# Substitutions in an antibody Fv against a 2Fe-2S ferredoxin-type domain

The surface covered by the binder was built mostly from loops: one rich in small residues and cysteines, another with a phenylalanine and a proline set among acidic side chains. Adjoining strands and the C-terminus completed the site. It belonged to a 2Fe-2S ferredoxin-type domain-containing protein from unclassified Candidatus Gracilibacteria.

Target sequence: MITIKDSNGNILKELPADLNKTLLEQLTEAGIDIPAACYTGVCGACMCEIEKGSDKINKNFTGEEGFPTDETEVMTCIAGITDPDAEIILKNIY

Starting Fv: VH: EVQLQQSGAELVRPGASVKLSCTASGFTFTKYFMHWVKQRPEQGLEWIGRIYPKSGATRYAPKFQDKATITADTSSNTAYLQLSSLTSEDTAVYYCTRVDFYGDEIEDYWGQGTTLTVSS VL: DIQMTQTTSSLSASLGDRVTISCRASQDIRVIPNWYQQKPDGTVKLLIYYDGSLYSGVPSRFSGSGSGTDYSLTISNLEQEDIATYFCQQFVYLPLTFGGGTKLEIK

The predicted pose of the binder on its target:
């Protein structure tokens, strides 16, 4: 289960996890508008805060290195979920 | 108001080191990447590197890997650029910048620049 | 590393002209690069970002275009205030890299 919150902490959506897609792909398909520009994890536009489930996130799901983030953050354009039963809570930084 | 206030002009001898500063205000310092950019006379803009102050993580252009060290002090909201083993090639204006996406908008802020002169 | 090449280092044009400044990447960067303007006083401003978006406050006579490795900045209806040096910058791969710049002068 993925929960996405806005920058004020309001729940925008809850969706089932898909292990075959990036976080950005899943959020976009669910109608959540996460900015993205480079899709390589370099520019930072797609970054979200991880409130819960950071140990269930593969930050290099696409194989792109990207720019290193804090352990509480993820570049959603290059990251994926490692466990279908994980409880993941993301927060939009912007 | 967002401000990036850079330290004053430096005149140094070859072989020395120098540490330039960039103090940020008007935004949450730890949330944004800070970049350093070099500009020599008759040369273009050169990206030196970037720091993420929240994590301290850095990346450098290969040309500057052995020349530059970028650090940040989150308690004083200050980014630093240290340049070592100075030569005449290091004479330039050095800018700190904050260029980050913010939703569908980008925010572009440049410090005023610090002139470094390396002279015998 | 991705080299960004602006083969034209200097360009002269007349007021009211349309000018095009080229920028070539050494490999596919998939998006239009950022474009910066540096005025003669040294002030640097962002013009074009995020795959061709116009930065806030920039006149619509500026536009970015291109794909793959070949990109350009177009200035329509050239005005006196457009005297500056123009840089492209890719932001897709580290290290970030600038083009060498194109200095625009008015005849």
């Amino acid at each position: 289960m993925i929960t996405i919150k806005d920058s004020n902490g309001n729940i925008l959506k809850e969706l089932p996890a898909d292990l075959n897609k990036t976080l950005l792909e899943q959020l976009t398909e669910a109608g959540i508008d996460i900015p993205a520009a480079c899709y390589t994890g370099v520019c930072g536009a797609c970054m979200c805060e991880i409130e819960k489930g950071s140990d269930k996130i593969n930050k290099n799901f696409t194989g792109e290195e990207g720019f290193p983030t804090d352990e509480t953050e993820v570049m959603t354009c290059i990251a994926g979920i490692t466990d279908p039963d994980a409880e993941i809570i993301l927060k939009n930084i912007y | 108001e967002v401000q990036l206030q850079q330290s004053g002009a430096e005149l140094v001898r070859p072989g020395a080191s120098v540490k330039l500063s960039c103090t940020a205000s008007g935004f949450t310092f730890t949330k944004y990447f800070m970049h350093w950019v070099k500009q020599r006379p008759e040369q273009g803009l050169e990206w030196i590197g970037r720091i993420y102050p929240k994590s301290g993580a850095t990346r450098y252009a290969p040309k500057f890997q052995d020349k530059a060290t970028i650090t940040a002090d989150t308690s004083s909201n200050t980014a630093y650029l240290q340049l070592s083993s100075l030569t005449s090639e290091d004479t330039a204006v050095y800018y700190c910048t904050r260029v980050d996406f913010y939703g569908d908008e980008i925010e572009d802020y440049w410090g005023q620049g610090t002139t470094l002169t390396v002279s015998s | 590393d991705i080299q960004m090449t602006q083969t034209t280092s200097s360009l002269s044009a007349s007021l009211g002209d349309r000018v095009t400044i080229s920028c070539r990447a050494s490999q596919d960067i998939r998006v239009i690069p950022n474009w910066y303007q540096q005025k003669p006083d040294g002030t640097v401003k962002l013009l074009i970002y995020y795959d061709g978006s116009l930065y806030s406050g920039v006149p619509s006579r500026f536009s970015g275009s291109g794909s793959g490795t070949d990109y350009s900045l177009t200035i329509s209806n050239l005005e006196q205030e457009d005297i500056a040096t123009y840089f492209c910058q890719q932001f897709v791969y580290l290290p970030l890299t600038f083009g060498g710049g194109t200095k625009l002068e008015i005849k």

Every structure and binding outcome here came from computation rather than experiment. Binder residues are labelled heavy or light and numbered sequentially along each chain, not by an antibody scheme. Each step was made on the best design so far, called the reference, which at first was the starting Fv.

## 1. Light position 31

The substitution was V to L at position 31, in CDR-L1, where the valine only grazed target A37. This variant was predicted to underperform the reference in binding and was dropped. It had no reliable pose, so contacts could not explain the loss.

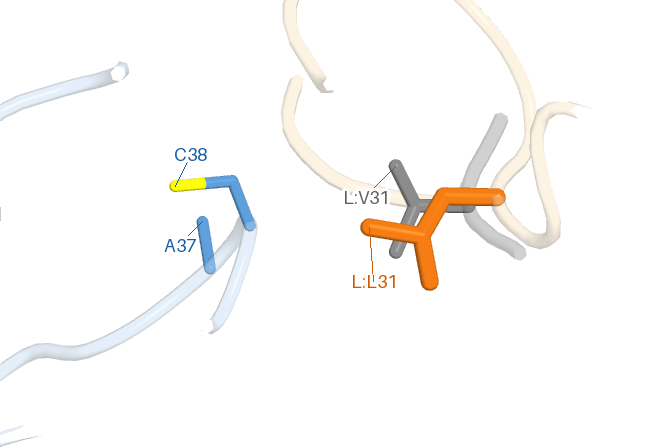
Light V to L at position 31, with the old side chain gray, the new one orange, and target A37 and C38 blue. In every panel, a dashed line is a polar contact in that particular model; only those that persist from model to model count as bonds in the text.

## 2. Heavy position 103

Heavy G103, in CDR-H3, lightly touched target P35 and Y94. With G to P at position 103, modelled binding was about as tight as that of the reference. The proline packed on target P35, while heavy F101 gained target M47 and light Y50 gained target C43. The added contacts brought no evident benefit, and glycine stayed.

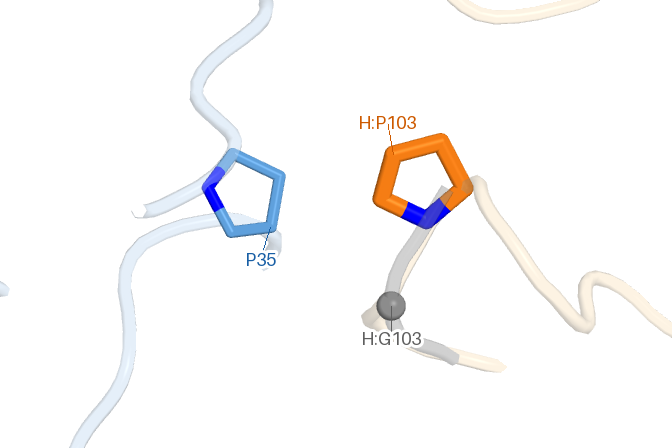
Heavy G to P at position 103 beside target P35, with the old binder laid onto the new pose.

## 3. Light position 91

This step made F to W at position 91, in CDR-L3, where the phenyl ring lay against target A37 and C38. In silico, affinity declined relative to the reference. No dependable pose emerged, and phenylalanine was retained. The larger indole may have been hard to fit against this loop.

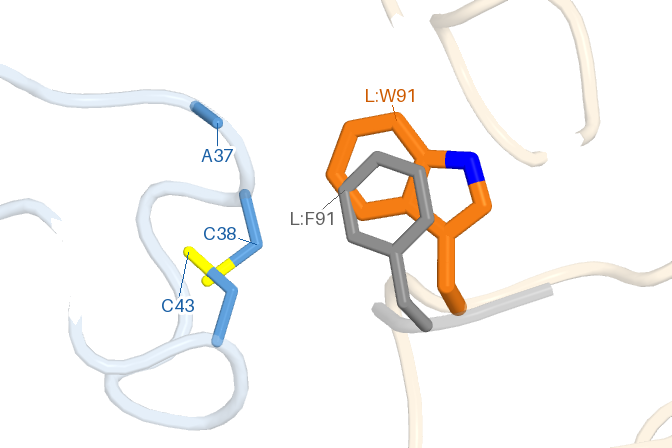
Light F to W at position 91, with target A37, C38 and C43.

## 4. Light position 50

Light Y50, in CDR-L2, rested on target A37. Substituting Y to M at position 50 left the predicted stability of the complex about unchanged. Methionine covered the same alanine, and heavy R50 added packing on target V42. Either side chain apparently served this small nonpolar contact, and the reference kept its tyrosine.

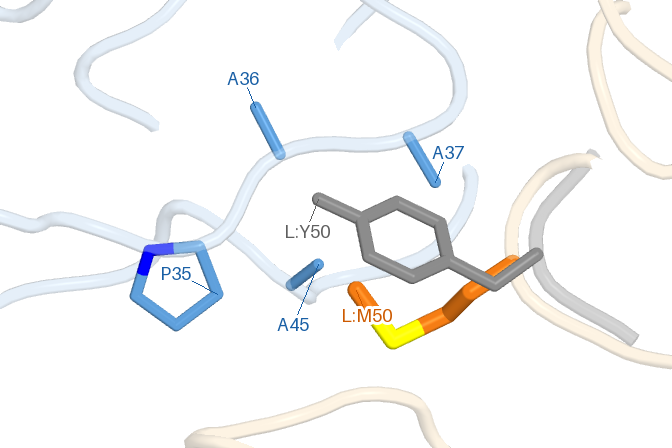
Light Y to M at position 50, with target P35, A36, A37 and A45.

## 5. Heavy position 101 and light position 30

Heavy F to I at position 101 was paired with light R to W at position 30. The CDR-H3 phenylalanine had packed on target C43, and the CDR-L1 arginine had brushed target C38 and T40. The computed interface was far worse than that of the reference, and the pair was discarded. With no trustworthy pose and two simultaneous changes, the cause remained open.

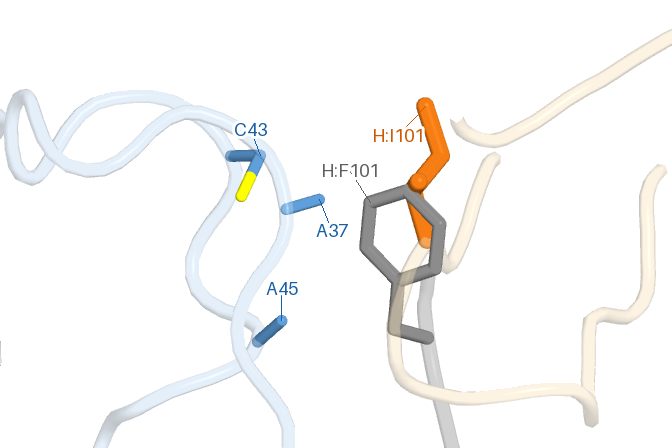
Heavy F to I at position 101, with target A37, C43 and A45.

## 6. Heavy position 104

Heavy D104, in CDR-H3, sat close to another negative charge, target D33. Carrying D to W at position 104, the binder was predicted to bind better and became the reference. Tryptophan lay across target D33, I34 and P35, although heavy F101 lost its packing on target C43. The gain plausibly came from replacing charge repulsion with a broad packing surface.

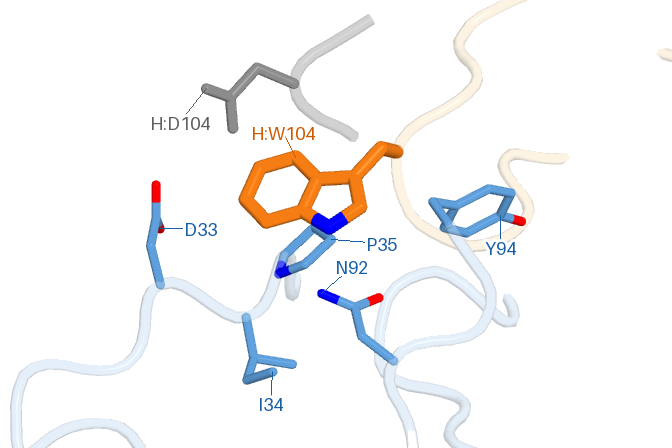
Heavy D to W at position 104 near target D33, I34 and P35, with the old binder laid onto the new pose.

## 7. Heavy position 54

Next came K to Y at position 54, in CDR-H2. The lysine had packed against target D70 and E73, forming a salt bridge with the latter. In predicted binding, the variant fell far short of the reference and was rejected. It could not be placed reliably, but removing a positive charge from this acidic patch was a likely cause.

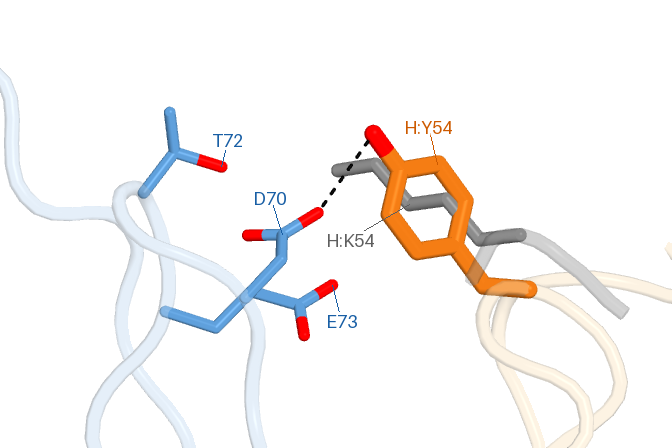
Heavy K to Y at position 54, with target D70, T72 and E73.

## 8. Heavy position 101 and light position 94

This step combined heavy F to A at position 101 with light L to M at position 94. In the reference, heavy F101 shared a backbone hydrogen bond with target A45, and light L94, in CDR-L3, packed on target V42. Modelled binding was looser, and neither substitution was kept.

Alanine only skimmed target G44, A45, M47 and Y94. Methionine reached target V42 and F67, and light V92 gained target C38. Losing the ring may have outweighed those additions, though the substitutions were not tested separately.

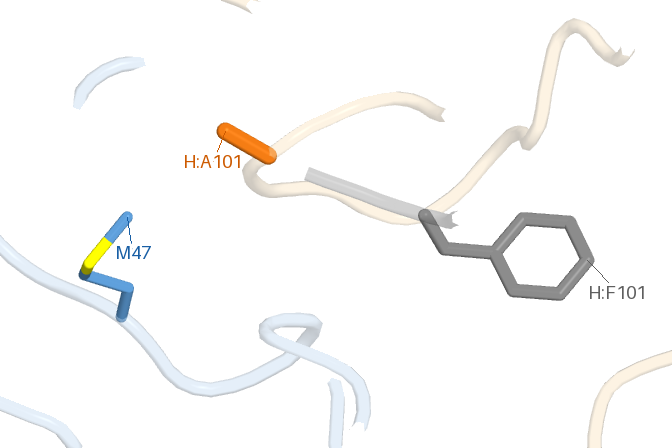
Heavy F to A at position 101 near target M47, with the old binder laid onto the new pose.

## 9. Heavy position 104

The substitution W to P at position 104 replaced the indole covering target D33, I34 and P35. Computed affinity dropped sharply relative to the reference, so tryptophan stayed. Proline scarcely reached target P35, and new packing of heavy Y102 on target G44 did not compensate. Being uncharged was evidently not enough here: the packing probably mattered, and proline may also have constrained the loop.

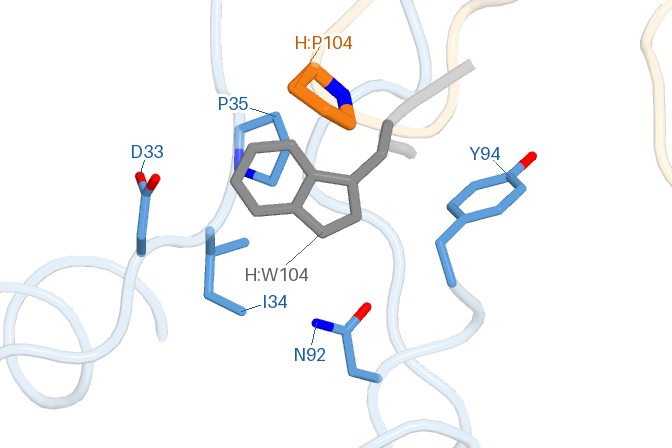
Heavy W to P at position 104, with target D33, I34, P35, N92 and Y94.

## 10. Heavy positions 54 and 57

Two CDR-H2 substitutions came together, K to R at position 54 and A to R at position 57. The lysine had contacted target D70 and E73, and the alanine had nestled against target F67 and P68. The predicted outcome was a less stable complex, and the pair was set aside.

Heavy R54 formed salt bridges with target E49 and E73 and a hydrogen bond to target T72. Heavy R57 lay along target P68, T69 and D70, bonding to the T69 backbone. However, heavy R59 lost its salt bridge with target E65, and heavy W104 lost target I34. The new contacts seemed to come at the expense of established ones.

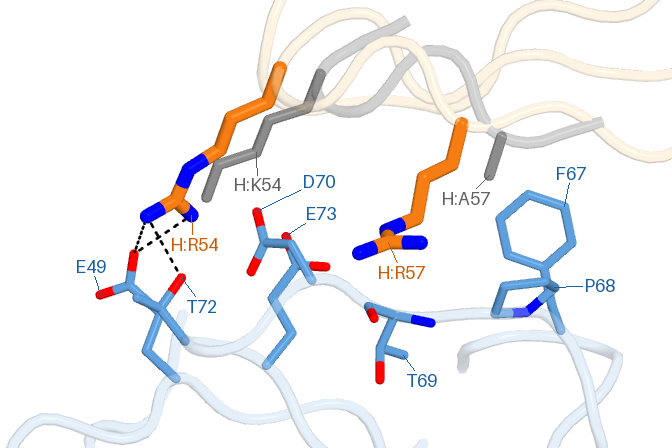
Heavy K to R at position 54 and A to R at position 57, with target E49, F67, P68, T69, D70, T72 and E73.

## 11. Light position 94

Light L94 packed on target V42. For L to N at position 94, the computed interface was much poorer than that of the reference, and leucine was retained. No convincing pose was found, but a polar amide would presumably be a poor partner for the nonpolar valine.

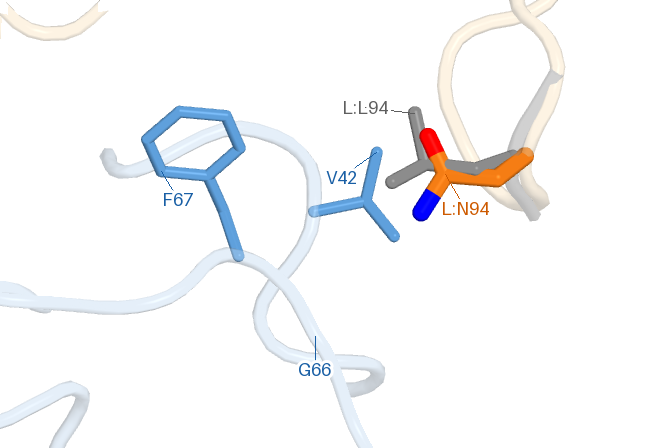
Light L to N at position 94, with target V42, G66 and F67.

## 12. Light position 93

Light Y93, in CDR-L3, leaned on target T40. Carrying Y to T at position 93, the binder was expected to bind far worse than the reference and was dropped. Its placement was uncertain, though threonine may simply have been too short to replace the ring.

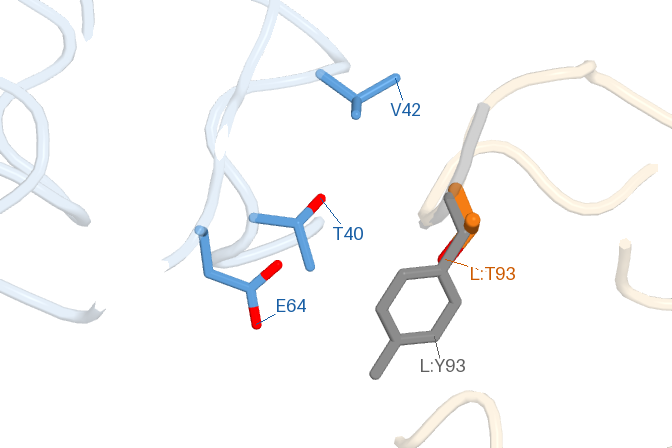
Light Y to T at position 93, with target T40, V42 and E64.

## 13. Heavy position 33

This step made F to M at position 33, in CDR-H1, where the ring met target F67. The variant underperformed the reference in predicted binding and was not kept. Methionine still touched target F67, and heavy F101 regained target C43. But heavy R59 lost its packing on target F67 and P68, as did heavy K54 on target E73. The rigid ring may have helped seat neighbouring CDR-H2.

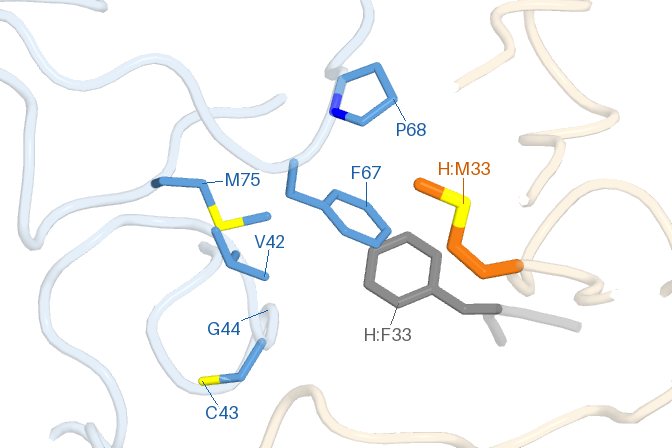
Heavy F to M at position 33, with target V42, C43, G44, F67, P68 and M75.

## 14. Heavy position 103

In the reference, heavy G103 made only glancing contact with target P35, A45 and Y94. With G to V at position 103, modelled binding was looser, so glycine remained. Valine packed on target Y94, and heavy F101 on target C43, gains that did not explain the decline. Since proline had been tolerated in the starting Fv, valine's branched shape was a possible cause.

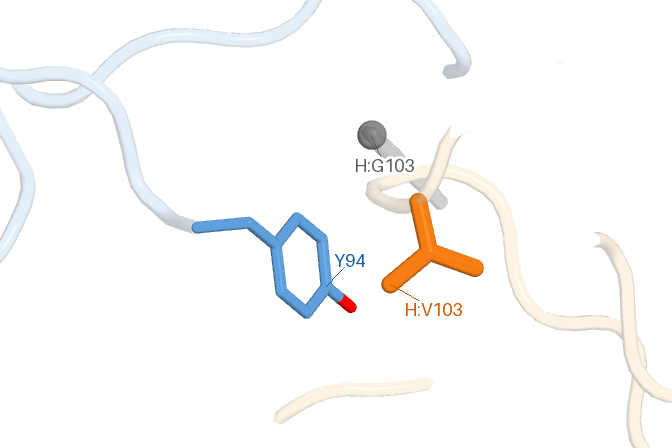
Heavy G to V at position 103 beside target Y94, with the old binder laid onto the new pose.

## 15. Heavy positions 52 and 103

Here Y to F at position 52 accompanied G to D at position 103. The CDR-H2 tyrosine had packed on target F67 and E73 and hydrogen-bonded to the latter, while the glycine had hardly touched the target. In silico, affinity fell far below that of the reference, and both substitutions were discarded.

Heavy F52 packed on target M47, F67 and E73 without the hydrogen bond, and heavy D103 found no steady partner. Heavy S55 and F101 gained packing, but heavy K54 lost target D70, heavy Y102 lost target Y94, and heavy R59 lost its bridge to target E65. The missing hydroxyl, the added negative charge near an acidic target, or both could have been responsible.

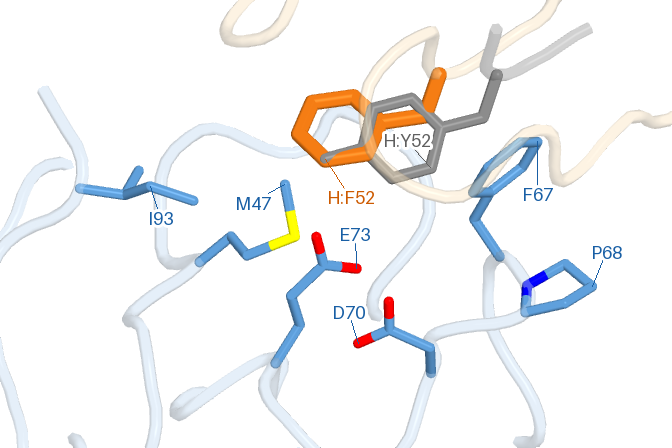
Heavy Y to F at position 52, with target M47, F67, P68, D70, E73 and I93.

## 16. Heavy positions 29 and 54

This step joined F to S at position 29 with K to R at position 54. The CDR-H1 phenylalanine had no steady target contact, while the lysine packed on target D70 and E73 and bridged to the latter. The predicted outcome was a much more stable complex, which became the reference.

Heavy S29 made no lasting contact either, and heavy R54 kept the bridge to target E73. Heavy Y52 gained target M47, while heavy Y102 lost target Y94. These small shifts did not account for so large a gain. Serine may have let CDR-H1 settle differently, but neither substitution was isolated, and the same arginine had been part of the losing pair in step 10.

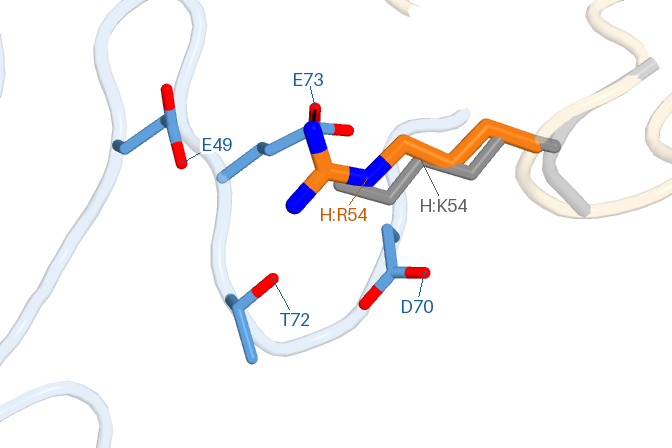
Heavy K to R at position 54, with target E49, D70, T72 and E73.

## 17. Heavy position 33 and light position 30

Heavy F to V at position 33 came with light R to T at position 30. The phenylalanine now packed on target G44 and F67, and the arginine hydrogen-bonded to the backbone of target C38. The computed interface was worse than that of the reference, which stood.

Valine still met target F67, but threonine had no steady contact. Heavy F101 gained target F67, while heavy A57 lost it and heavy R59 lost both target F67 and P68. The echo of step 13 suggested a supporting role for the heavy F33 ring, though the lost light-chain hydrogen bond could also have contributed.

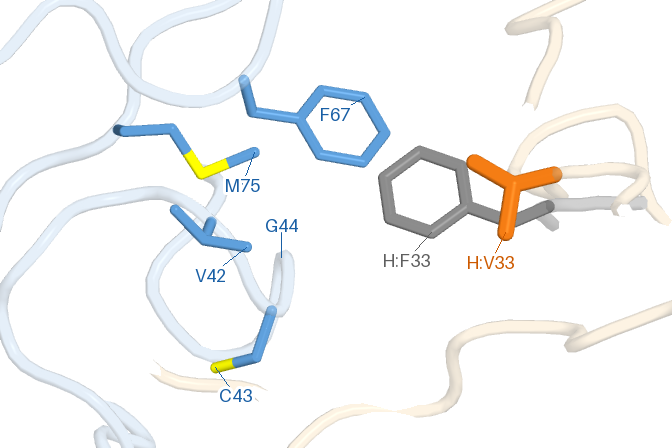
Heavy F to V at position 33, with target V42, C43, G44, F67 and M75.

## 18. Heavy position 52

Heavy Y52 packed on target M47, F67 and E73, with a hydrogen bond to the glutamate. Carrying Y to R at position 52, the binder was predicted to bind better than the reference and replaced it. Arginine kept target M47 and formed a salt bridge with target E73. Heavy R54 added a hydrogen bond to target T72, while heavy F33 and F101 gained packing on target M47 and A45, respectively. A charged donor probably suited this acidic patch better than a neutral hydroxyl.

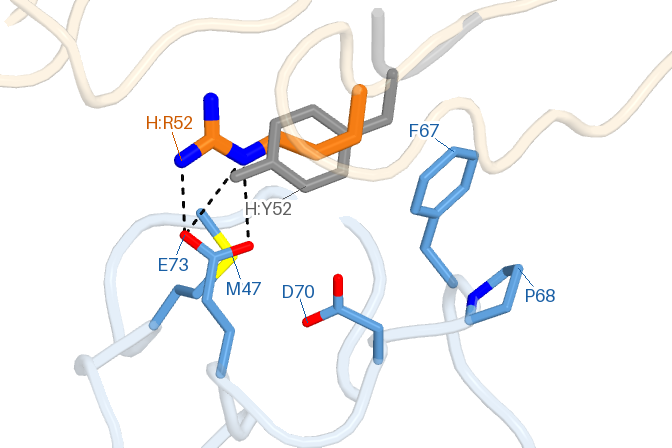
Heavy Y to R at position 52, with target M47, F67, P68, D70 and E73.

## The final design

Best sequence overall: VH: EVQLQQSGAELVRPGASVKLSCTASGFTSTKYFMHWVKQRPEQGLEWIGRIRPRSGATRYAPKFQDKATITADTSSNTAYLQLSSLTSEDTAVYYCTRVDFYGWEIEDYWGQGTTLTVSS VL: DIQMTQTTSSLSASLGDRVTISCRASQDIRVIPNWYQQKPDGTVKLLIYYDGSLYSGVPSRFSGSGSGTDYSLTISNLEQEDIATYFCQQFVYLPLTFGGGTKLEIK

It carried four heavy-chain substitutions: F to S at position 29, Y to R at position 52, K to R at position 54 and D to W at position 104. The light chain was unchanged. Its predicted binding was far better than that of the starting Fv, and its interface was modelled with confidence.

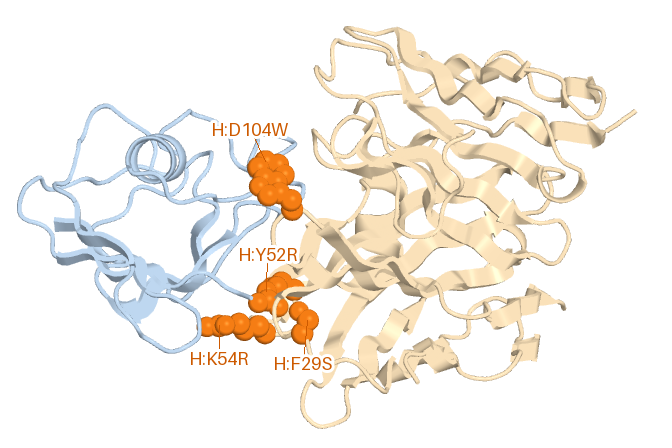
The final complex, with the target pale blue, the binder pale orange and the side chains that differ from the start as orange spheres.

## What the predictions favored

At the acidic patch, the predictions favored positive side chains in CDR-H2. In the final model, heavy R52 bridged to target E73, heavy R54 to target E49 and E73, and heavy R59 to target E65. More charge was not always better, since the pair that included heavy R57 lost ground. Beside target D33 and P35, tryptophan at heavy position 104 was preferred over aspartate or proline.

Across the centre, they favored aromatic and nonpolar packing. Heavy F33 covered target G44, M47 and F67, heavy F101 covered target C43 to A45, and the small heavy A57 fitted against target F67 and P68. Light F91, Y93 and L94 held the target loop from C38 to C43. Heavy K31 and R50 and light R30 added hydrogen bonds to the target backbone, though none was tested alone.

The changes to avoid, by these predictions, were extra bulk at light positions 31 and 91, small polar residues at light positions 93 and 94, tyrosine at heavy position 54 and valine at heavy position 103. Every variant lacking the ring at heavy position 33 or 101 also fared worse, although the latter was changed only in pairs. Extra contacts alone did not ensure a gain: the favored designs preserved the central rings and CDR-L3 while complementing the target's negative charge.